# Shaping a minibinder for a ricin B lectin

A glutamate on one of the target's helices, flanked in the sequence by aspartates, marked the site in this story. The target was a ricin B lectin from Pseudonocardiaceae, possibly just one domain of it, and the binder was a 68-residue miniprotein.

Target sequence: MITYYSAYDNDPPGSRAIAHPNARHSQAGGTGTYADPLTLASDPREIAVGTLVYVPTVQKYFVMEDDCESCIAEWGDGRVPHLDLFMPNGNDSSVTACQHQLTPEGRVTVELNPPPGRTVSSTPLYSGGRCFSG

Starting binder: QMVTVTVTFEDESATFEVDENSPAARRYRKYLRSARQQEERAERARRRFFRAFVERMKAQVAAERAAA

Computed backbone of the complex, before any changes:
Amino acid sequence: MITYYSAYDNDPPGSRAIAHPNARHSQAGGTGTYADPLTLASDPREIAVGTLVYVPTVQKYFVMEDDCESCIAEWGDGRVPHLDLFMPNGNDSSVTACQHQLTPEGRVTVELNPPPGRTVSSTPLYSGGRCFSG
Amino acid sequence: QMVTVTVTFEDESATFEVDENSPAARRYRKYLRSARQQEERAERARRRFFRAFVERMKAQVAAERAAA
């Protein structure tokens, strides 16, 4: 399962604090390129901290560097895979609609430990109140 | 510094004293994010179920009127 979160979802709202600030970034961020992947949150038992993931549906690279409490519960209870993907530029409630619009209804295949050179979209996921859903 | 954190679900709650900069305090804040997201997903699922039922009911009523 793939979901999205933003700084707006954090406590306090606007926080970019992450559970593993020594893996790649000190806060949630990134551009989605291989050289500067976006933050993802999951269970470190499911996805080791520092693991790269390529998500073909949005054409961006992500790196495991945050914790997702629901992902941890789901993995611990039944080995249900769940990645929660950081969406930059979200500091208002309009980002929540975009998070839902980008969330797949079913399972999505992602690539763990991808090589550099996968196609990367330069279009942000969310910017200026606009959702850029492919 | 020690702070009190409370988690609540409907009429149930639990209270903990934690250092504000501890791993427990950070985990509590991640829990808050997950809890909000779970509530939003549940609401969307309930809304989809409602809308699907309305469409099934429209079809049922139309079929009954055609049979009368």
């Amino acid at each position: 399962m793939i979901t999205y979160y933003s700084a707006y979802d954090n406590d306090p709202p606007g926080s970019r604090a992450i559970a593993h600030p020594n893996a790649r970034h000190s806060q949630a961020g990134g551009t989605g390129t291989y050289a500067d992947p976006l933050t993802l949150a999951s269970d470190p038992r499911e996805i080791a901290v520092g693991t790269l993931v390529y998500v073909p549906t949005v054409q961006k690279y992500f790196v495991m560097e945050d914790d997702c409490e629901s992902c941890i519960a789901e993995w611990g209870d039944g080995r249900v895979p769940h990645l929660d993907l950081f969406m930059p530029n979200g500091n208002d409630s309009s980002v929540t609609a975009c998070q839902h619009q980008l969330t797949p209804e079913g399972r999505v295949t992602v690539e763990l430990n991808p090589p550099p050179g996968r196609t990367v979209s330069s279009t942000p996921l969310y910017s200026g109140g606009r959702c850029f859903s492919g | 510094q020690m702070v009190t954190v409370t988690v609540t679900f409907e009429d149930e709650s639990a209270t903990f004293e934690v250092d504000e900069n501890s791993p427990a305090a950070r985990r509590y804040r991640k829990y808050l994010r997950s809890a909000r997201q779970q509530e939003e997903r549940a609401e969307r699922a309930r809304r989809r179920f409602f809308r699907a039922f309305v469409e099934r009911m429209k079809a049922q009523v139309a079929a009954e009127r055609a049979a009368a």

All structures and outcomes here were computed rather than measured, so real binding may differ.

That glutamate, Glu69, initially met Arg27, Tyr31 and Ser34 on the binder's first helix. A loop led from there into a second helix. At each step, mutations were made to the best design so far, called the reference, and judged against it. Mutated residues always belonged to the binder, and the partners they touched to the target.

## Step 1: R27L, K30F, Q37D

Arg27 formed a salt bridge with Glu69, and Lys30 one with Asp66. Gln37 hydrogen-bonded to Asp84 and the Tyr4 backbone.

Predicted binding was reduced, and no reliable pose emerged. Removing positive charges and adding a negative one probably suited this acidic surface poorly.

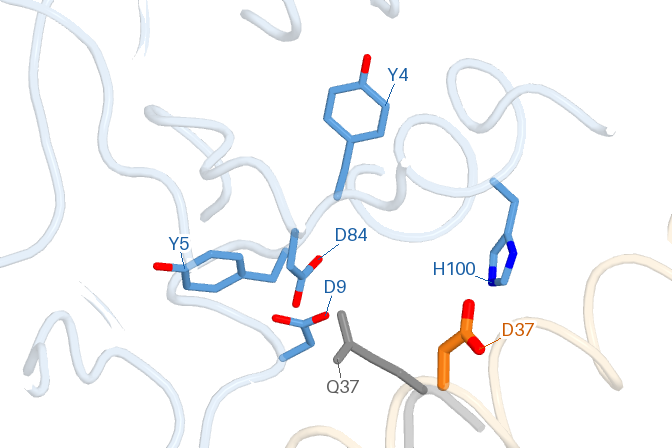
Q37D near the target's Tyr4, Asp9 and Asp84, with the old side chain gray, the new one orange and target residues blue. Throughout, dashed lines are the polar contacts of just the one model drawn; the description keeps to bonds found in a majority of the models.

## Step 2: S34N, E40Y, R48K

Ser34 hydrogen-bonded to the backbone of Glu69 and Ser70. Glu40, in the loop, lay near the like-charged Asp9, while Arg48 only grazed Glu105.

The trio reduced predicted binding and left the placement uncertain. Asparagine may have been too large for serine's close approach to the backbone.

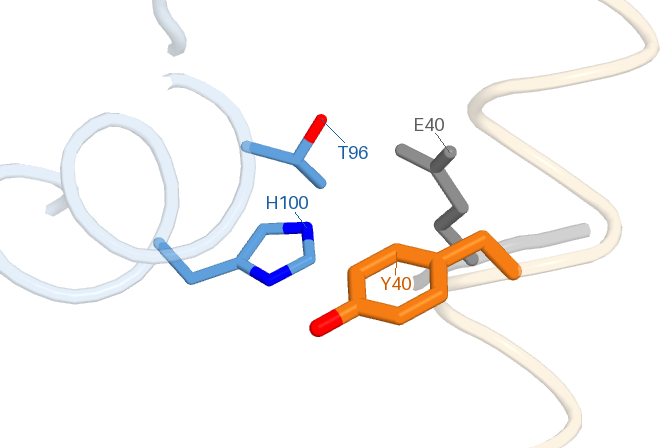
E40Y overlaid on the earlier pose, near the target's Thr96 and His100.

## Step 3: S34R, R44E

Ser34 nestled against Glu69 and Ser70, and Arg44, on the second helix, hydrogen-bonded to His100.

Again predicted binding was reduced, with no dependable pose. Crowding at position 34 or the charge reversal at 44 could have been responsible.

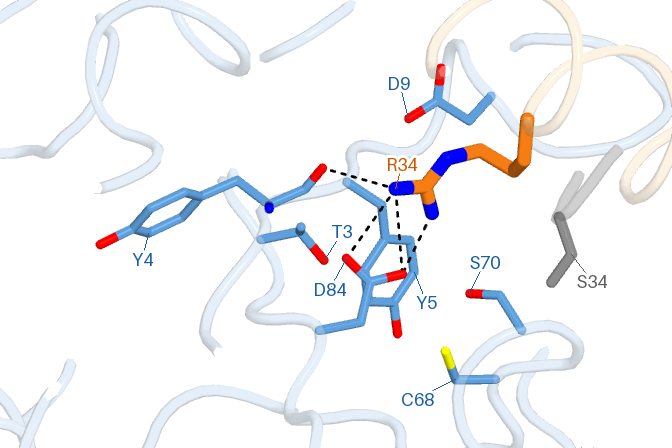
S34R near the target's Cys68, Ser70 and Asp84.

## Step 4: A25M, E40Y, R48K

Ala25 had no lasting target contact. Glu40 still faced Asp9, and Arg48 brushed Glu105.

Predicted binding improved greatly, and this became the reference. Tyr40 rested against His100 and hydrogen-bonded to its backbone, Lys48 paired with Glu105, and Met25 made no steady contact. The binder's Arg33 gained a salt bridge to Asp84, and its Arg36 bridged to Asp9 and Asp11.

Trading a repelled carboxylate for an aromatic ring plausibly helped. Since step 2 shared E40Y and R48K, S34N now looked like the liability there, although A25M could also have made the difference.

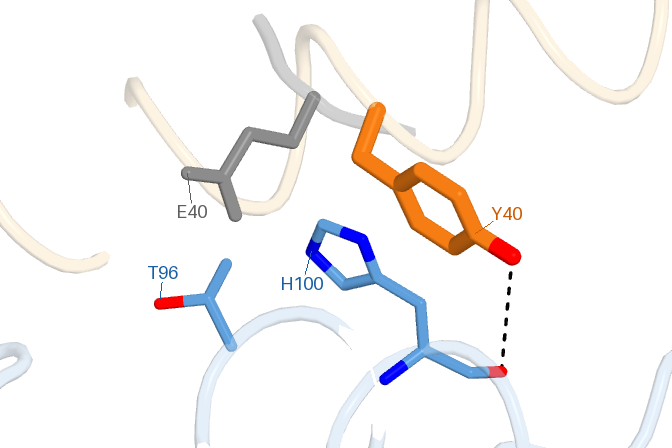
E40Y beside the target's Thr96 and His100.

## Step 5: R29Y, R44S, K48D

Arg29 leaned on Asp11. Arg44 now hydrogen-bonded to the backbone of Thr103 and Pro104, and Lys48 held Glu105.

Predicted binding was sharply reduced. Tyr29 still touched Asp11, but Ser44 and Asp48 lost hold of the target. The binder's Phe49 picked up contacts around Glu69, apparently too little to offset the loss of long, basic side chains.

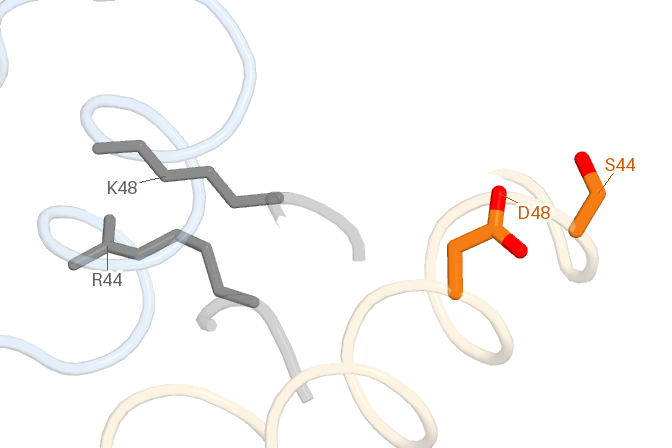
R44S and K48D, with the old binder overlaid on the new pose and no target residue near enough to show.

## Step 6: R27L, K30R, R36Y

All the original residues made salt bridges: Arg27 to Glu69, Lys30 to Asp66, and Arg36 to Asp9 and Asp11.

The result was a large reduction in predicted binding, without a settled pose. K30R preserved its charge, but leucine and tyrosine could not pair with carboxylates as arginine had, a likely cost.

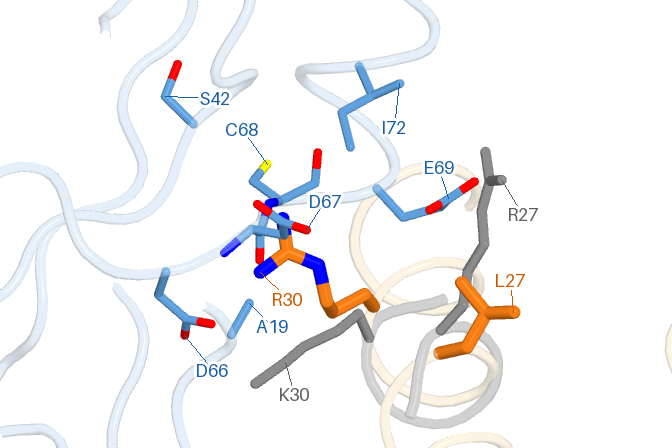
K30R and R27L overlaid on the earlier pose, near the target's Asp66, Asp67 and Glu69.

## Step 7: S34D, Y40E, R44L

Ser34 bonded to Glu69 and Ser70, Tyr40 lay against His100, and Arg44 reached the Thr103 and Pro104 backbone.

Predicted binding was much reduced, and the binder found no clear position. Added carboxylates probably met repulsion from the acidic site, while leucine offered no side-chain hydrogen bonds.

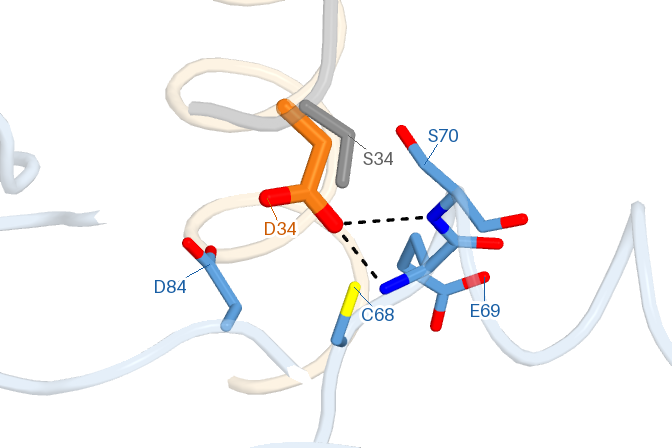
S34D near the target's Glu69, Ser70 and Asp84.

## Step 8: R33E, S34P, R44T

Arg33 lay against Tyr5 and Asp9, hydrogen-bonded to Asn10, and bridged to Asp66 and Asp84. Ser34 and Arg44 held their backbone partners.

These mutations greatly reduced predicted binding, leaving no credible pose. Glutamate would turn attraction into repulsion, and proline could have distorted the helix.

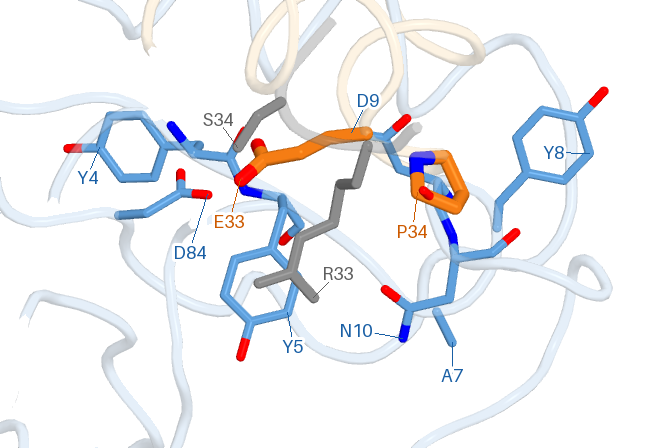
R33E and S34P overlaid on the earlier pose, near the target's Tyr5, Asp9 and Asp84.

## Step 9: S34D, Y40D, R44A

The starting contacts were those of step 7: Ser34 at Glu69 and Ser70, Tyr40 at His100, and Arg44 at Thr103 and Pro104.

Here too predicted binding was strongly reduced and the pose unresolved. A similar shift toward negative charge suggested the same electrostatic problem.

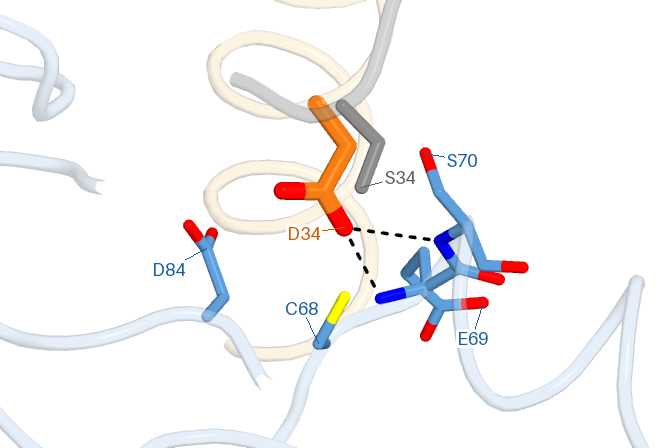
S34D beside the target's Cys68, Glu69 and Ser70.

## Step 10: Q37S, F49L, A52H

Gln37 hydrogen-bonded to Thr3, Asp84 and the Tyr4 backbone. Phe49 and Ala52, on the second helix, had no consistent partners.

Predicted binding improved, giving a new reference. Ser37 tucked against Tyr5 and Asp9, Leu49 against Glu69 and Ser70, and His52 against Ile72 and Ala73. The binder's Arg29 also gained a salt bridge to Asp11.

Broader packing by the second helix may have outweighed the lost glutamine hydrogen bonds, though no mutation was tested alone.

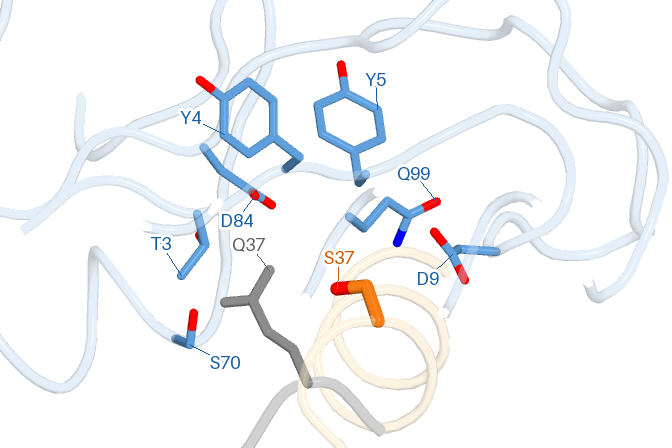
Q37S among the target's Thr3, Tyr5, Asp9 and Asp84.

## Step 11: R33Y, Y40F, L49Y

Arg33 spanned Tyr5, Asp9, Asn10 and Asp66. Tyr40 touched His100 and now hydrogen-bonded to Thr103, while Leu49 covered Glu69 and Ser70.

Predicted binding was heavily reduced, with no trustworthy pose. Arginine's charge and tyrosine's hydroxyl had both gone, and either loss, or the added bulk at 49, might have mattered.

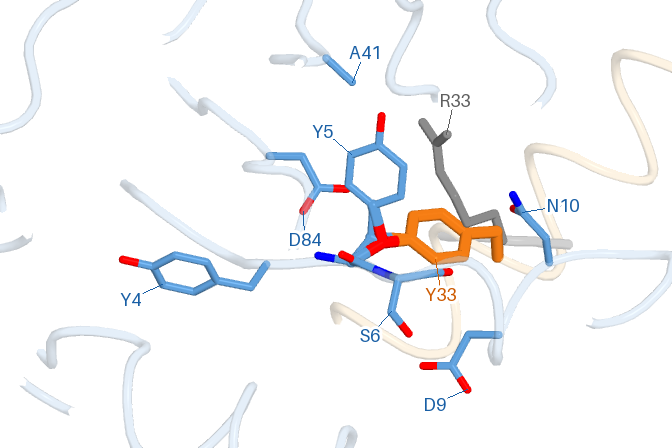
R33Y near the target's Tyr5, Asp9 and Asn10.

## Step 12: Y31N, S34L, Y40L

Tyr31 by now only skimmed Glu69. Ser34 bonded to the Glu69 and Ser70 backbone, and Tyr40 met His100 and Thr103.

A steep reduction in predicted binding followed, and the placement was unclear. Leucine lacked the hydroxyl that both Ser34 and Tyr40 had apparently relied on.

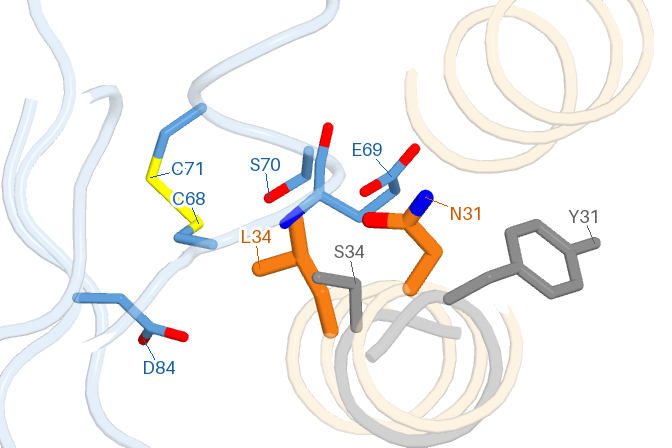
S34L and Y31N overlaid on the earlier pose, near the target's Glu69 and Ser70.

## Step 13: S34L, R36Q, Y40H

Arg36 bridged to Asp11 and bonded to the Asp9 and Asn10 backbone. Ser34 sat at Glu69 and Ser70, and Tyr40 at His100 and Thr103.

Predicted binding was greatly reduced, and no firm pose appeared. Glutamine and histidine remained polar but probably lacked the charge or reach of their predecessors, and leucine may have crowded position 34.

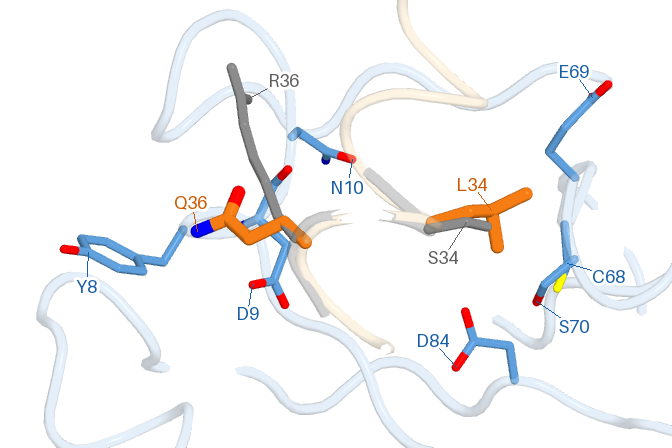
S34L and R36Q overlaid on the earlier pose, near the target's Asp9, Asn10 and Ser70.

## Step 14: R33Y, S34Y, F53A

Arg33 paired with Asp66, Ser34 bonded to the backbone around Ser70, and Phe53 rested on Glu69.

The combination left predicted binding far reduced and the docking uncertain. Adjacent tyrosines may not have fitted the middle of the interface, while alanine removed packing surface.

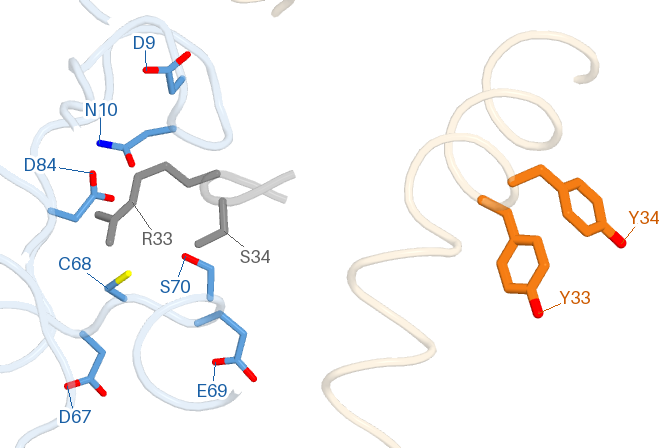
R33Y and S34Y overlaid on the earlier pose, near the target's Asp9, Asp67 and Glu69.

## Step 15: L32R, R36Q, Y40R

Leu32 lay against Asp11, which also paired with Arg36. Tyr40 contacted His100 and Thr103.

Despite a net gain in positive charge, predicted binding was sharply reduced, with no convincing pose. The placement of charge seemingly mattered more than its total.

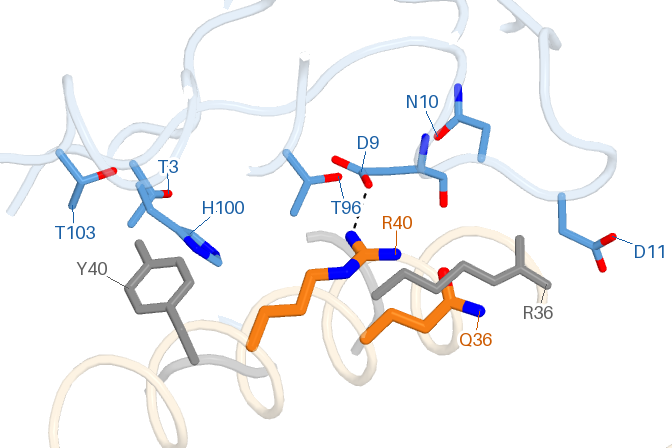
Y40R and R36Q near the target's Asp11, His100 and Thr103.

## Step 16: R29A, L32E, Y40S

Arg29 and Leu32 both touched Asp11, the former through a salt bridge. Tyr40 leaned on His100.

Predicted binding suffered a large reduction, and the pose was indeterminate. The target's Asp11 would have traded an opposite charge for a like one, and serine was probably too short to replace tyrosine.

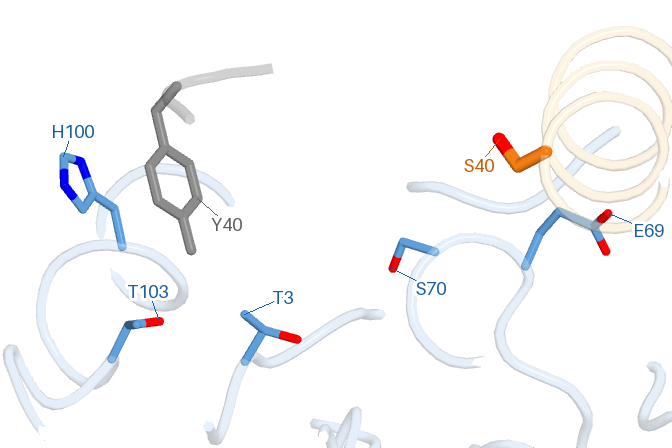
Y40S overlaid on the earlier pose, near the target's His100 and Thr103.

## Step 17: S37D, Y40L, F53N

Ser37 sat against Tyr5 and Asp9, Tyr40 against His100, and Phe53 against Glu69.

Predicted binding was much reduced, without a reliable placement. As in step 1, aspartate at 37 risked repulsion from nearby target acids, though the lost aromatic rings could also have contributed.

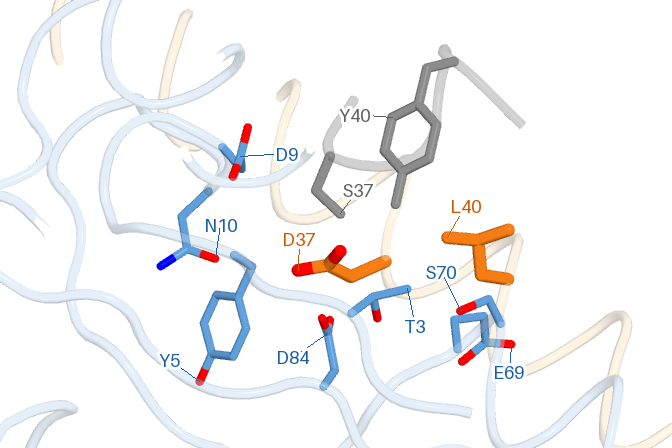
S37D and Y40L overlaid on the earlier pose, near the target's Tyr5, Asp9 and Asp84.

## Step 18: R33Y, R41S, L49M

Arg33 paired with Asp66. Arg41, in the loop, touched Met1 and bridged to Glu74, and Leu49 met Glu69 and Ser70.

Once more predicted binding was strongly reduced, with no clear pose. Methionine was a mild substitution, so the missing arginines seemed the likelier cause.

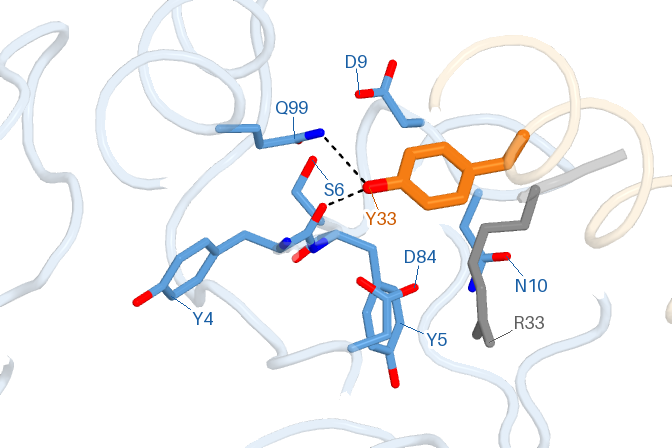
R33Y beside the target's Tyr5, Asp9 and Asp84.

## Step 19: V7A, F53I

Val7, on the binder's first strand, had no regular target contact. Phe53 lay on Glu69.

Predicted binding improved, and both mutations were kept. Ile53 still touched Glu69, and Ala7 made no steady contact. The binder's Arg27 regained packing on Glu69, Arg33 its hydrogen bond to Asn10, and Ser34 its packing on Ser70. A smaller side chain at 53 may have let the helices settle, but the contacts did not establish which mutation helped.

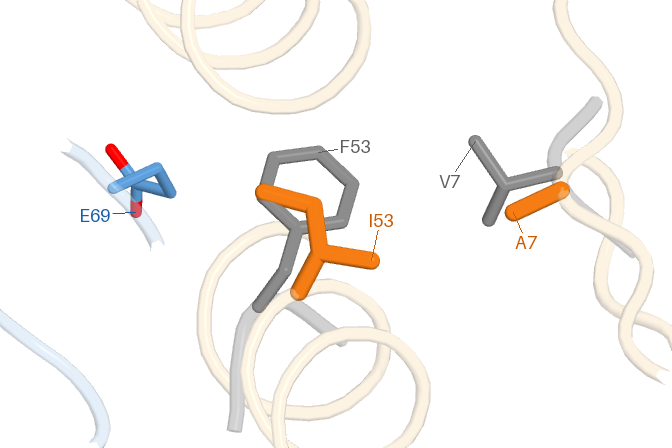
F53I and V7A, with the target's Glu69.

## What this target wanted

Step 19 gave the best design, with a confidently modelled interface and greatly improved predicted binding over the start. It carried V7A, A25M, Q37S, E40Y, R48K, F49L, A52H and F53I.

Final binder: QMVTVTATFEDESATFEVDENSPAMRRYRKYLRSARSQEYRAERARRKLFRHIVERMKAQVAAERAAA

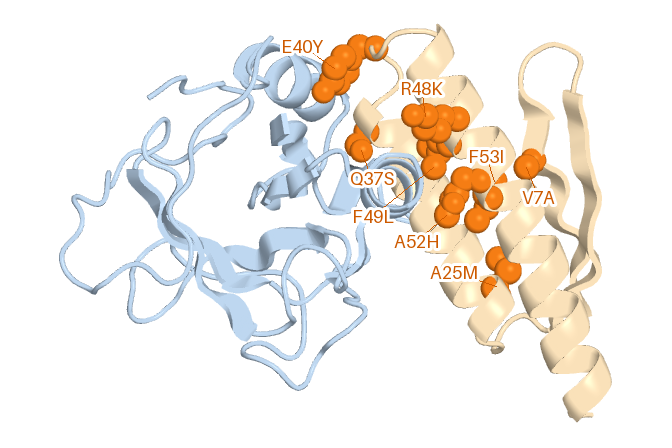
The final complex, with the target pale blue, the binder pale orange and side chains changed from the start as orange spheres.

The predictions favored basic side chains placed against particular target acids. On the binder's first helix, Arg27 met Asp67 and Glu69, Arg29 and Arg36 met Asp11, and Lys30 and Arg33 met Asp66. Further along, the binder's Arg41 paired with Glu74, Lys48 now with Asp77, and Arg56 with Glu69.

Between those charges, they favored small serines at binder positions 34 and 37, and tyrosine at 40, with its ring on the target's His100 and its hydroxyl available to Thr103. On the second helix, medium-sized Leu49, His52 and Ile53 covered the target's Glu69 and its neighbors.

The predictions argued against adding acids to this face, stripping its arginines, enlarging the binder's Ser34 or replacing its Tyr40. Because mutations always came in groups, each single-position preference remained an inference.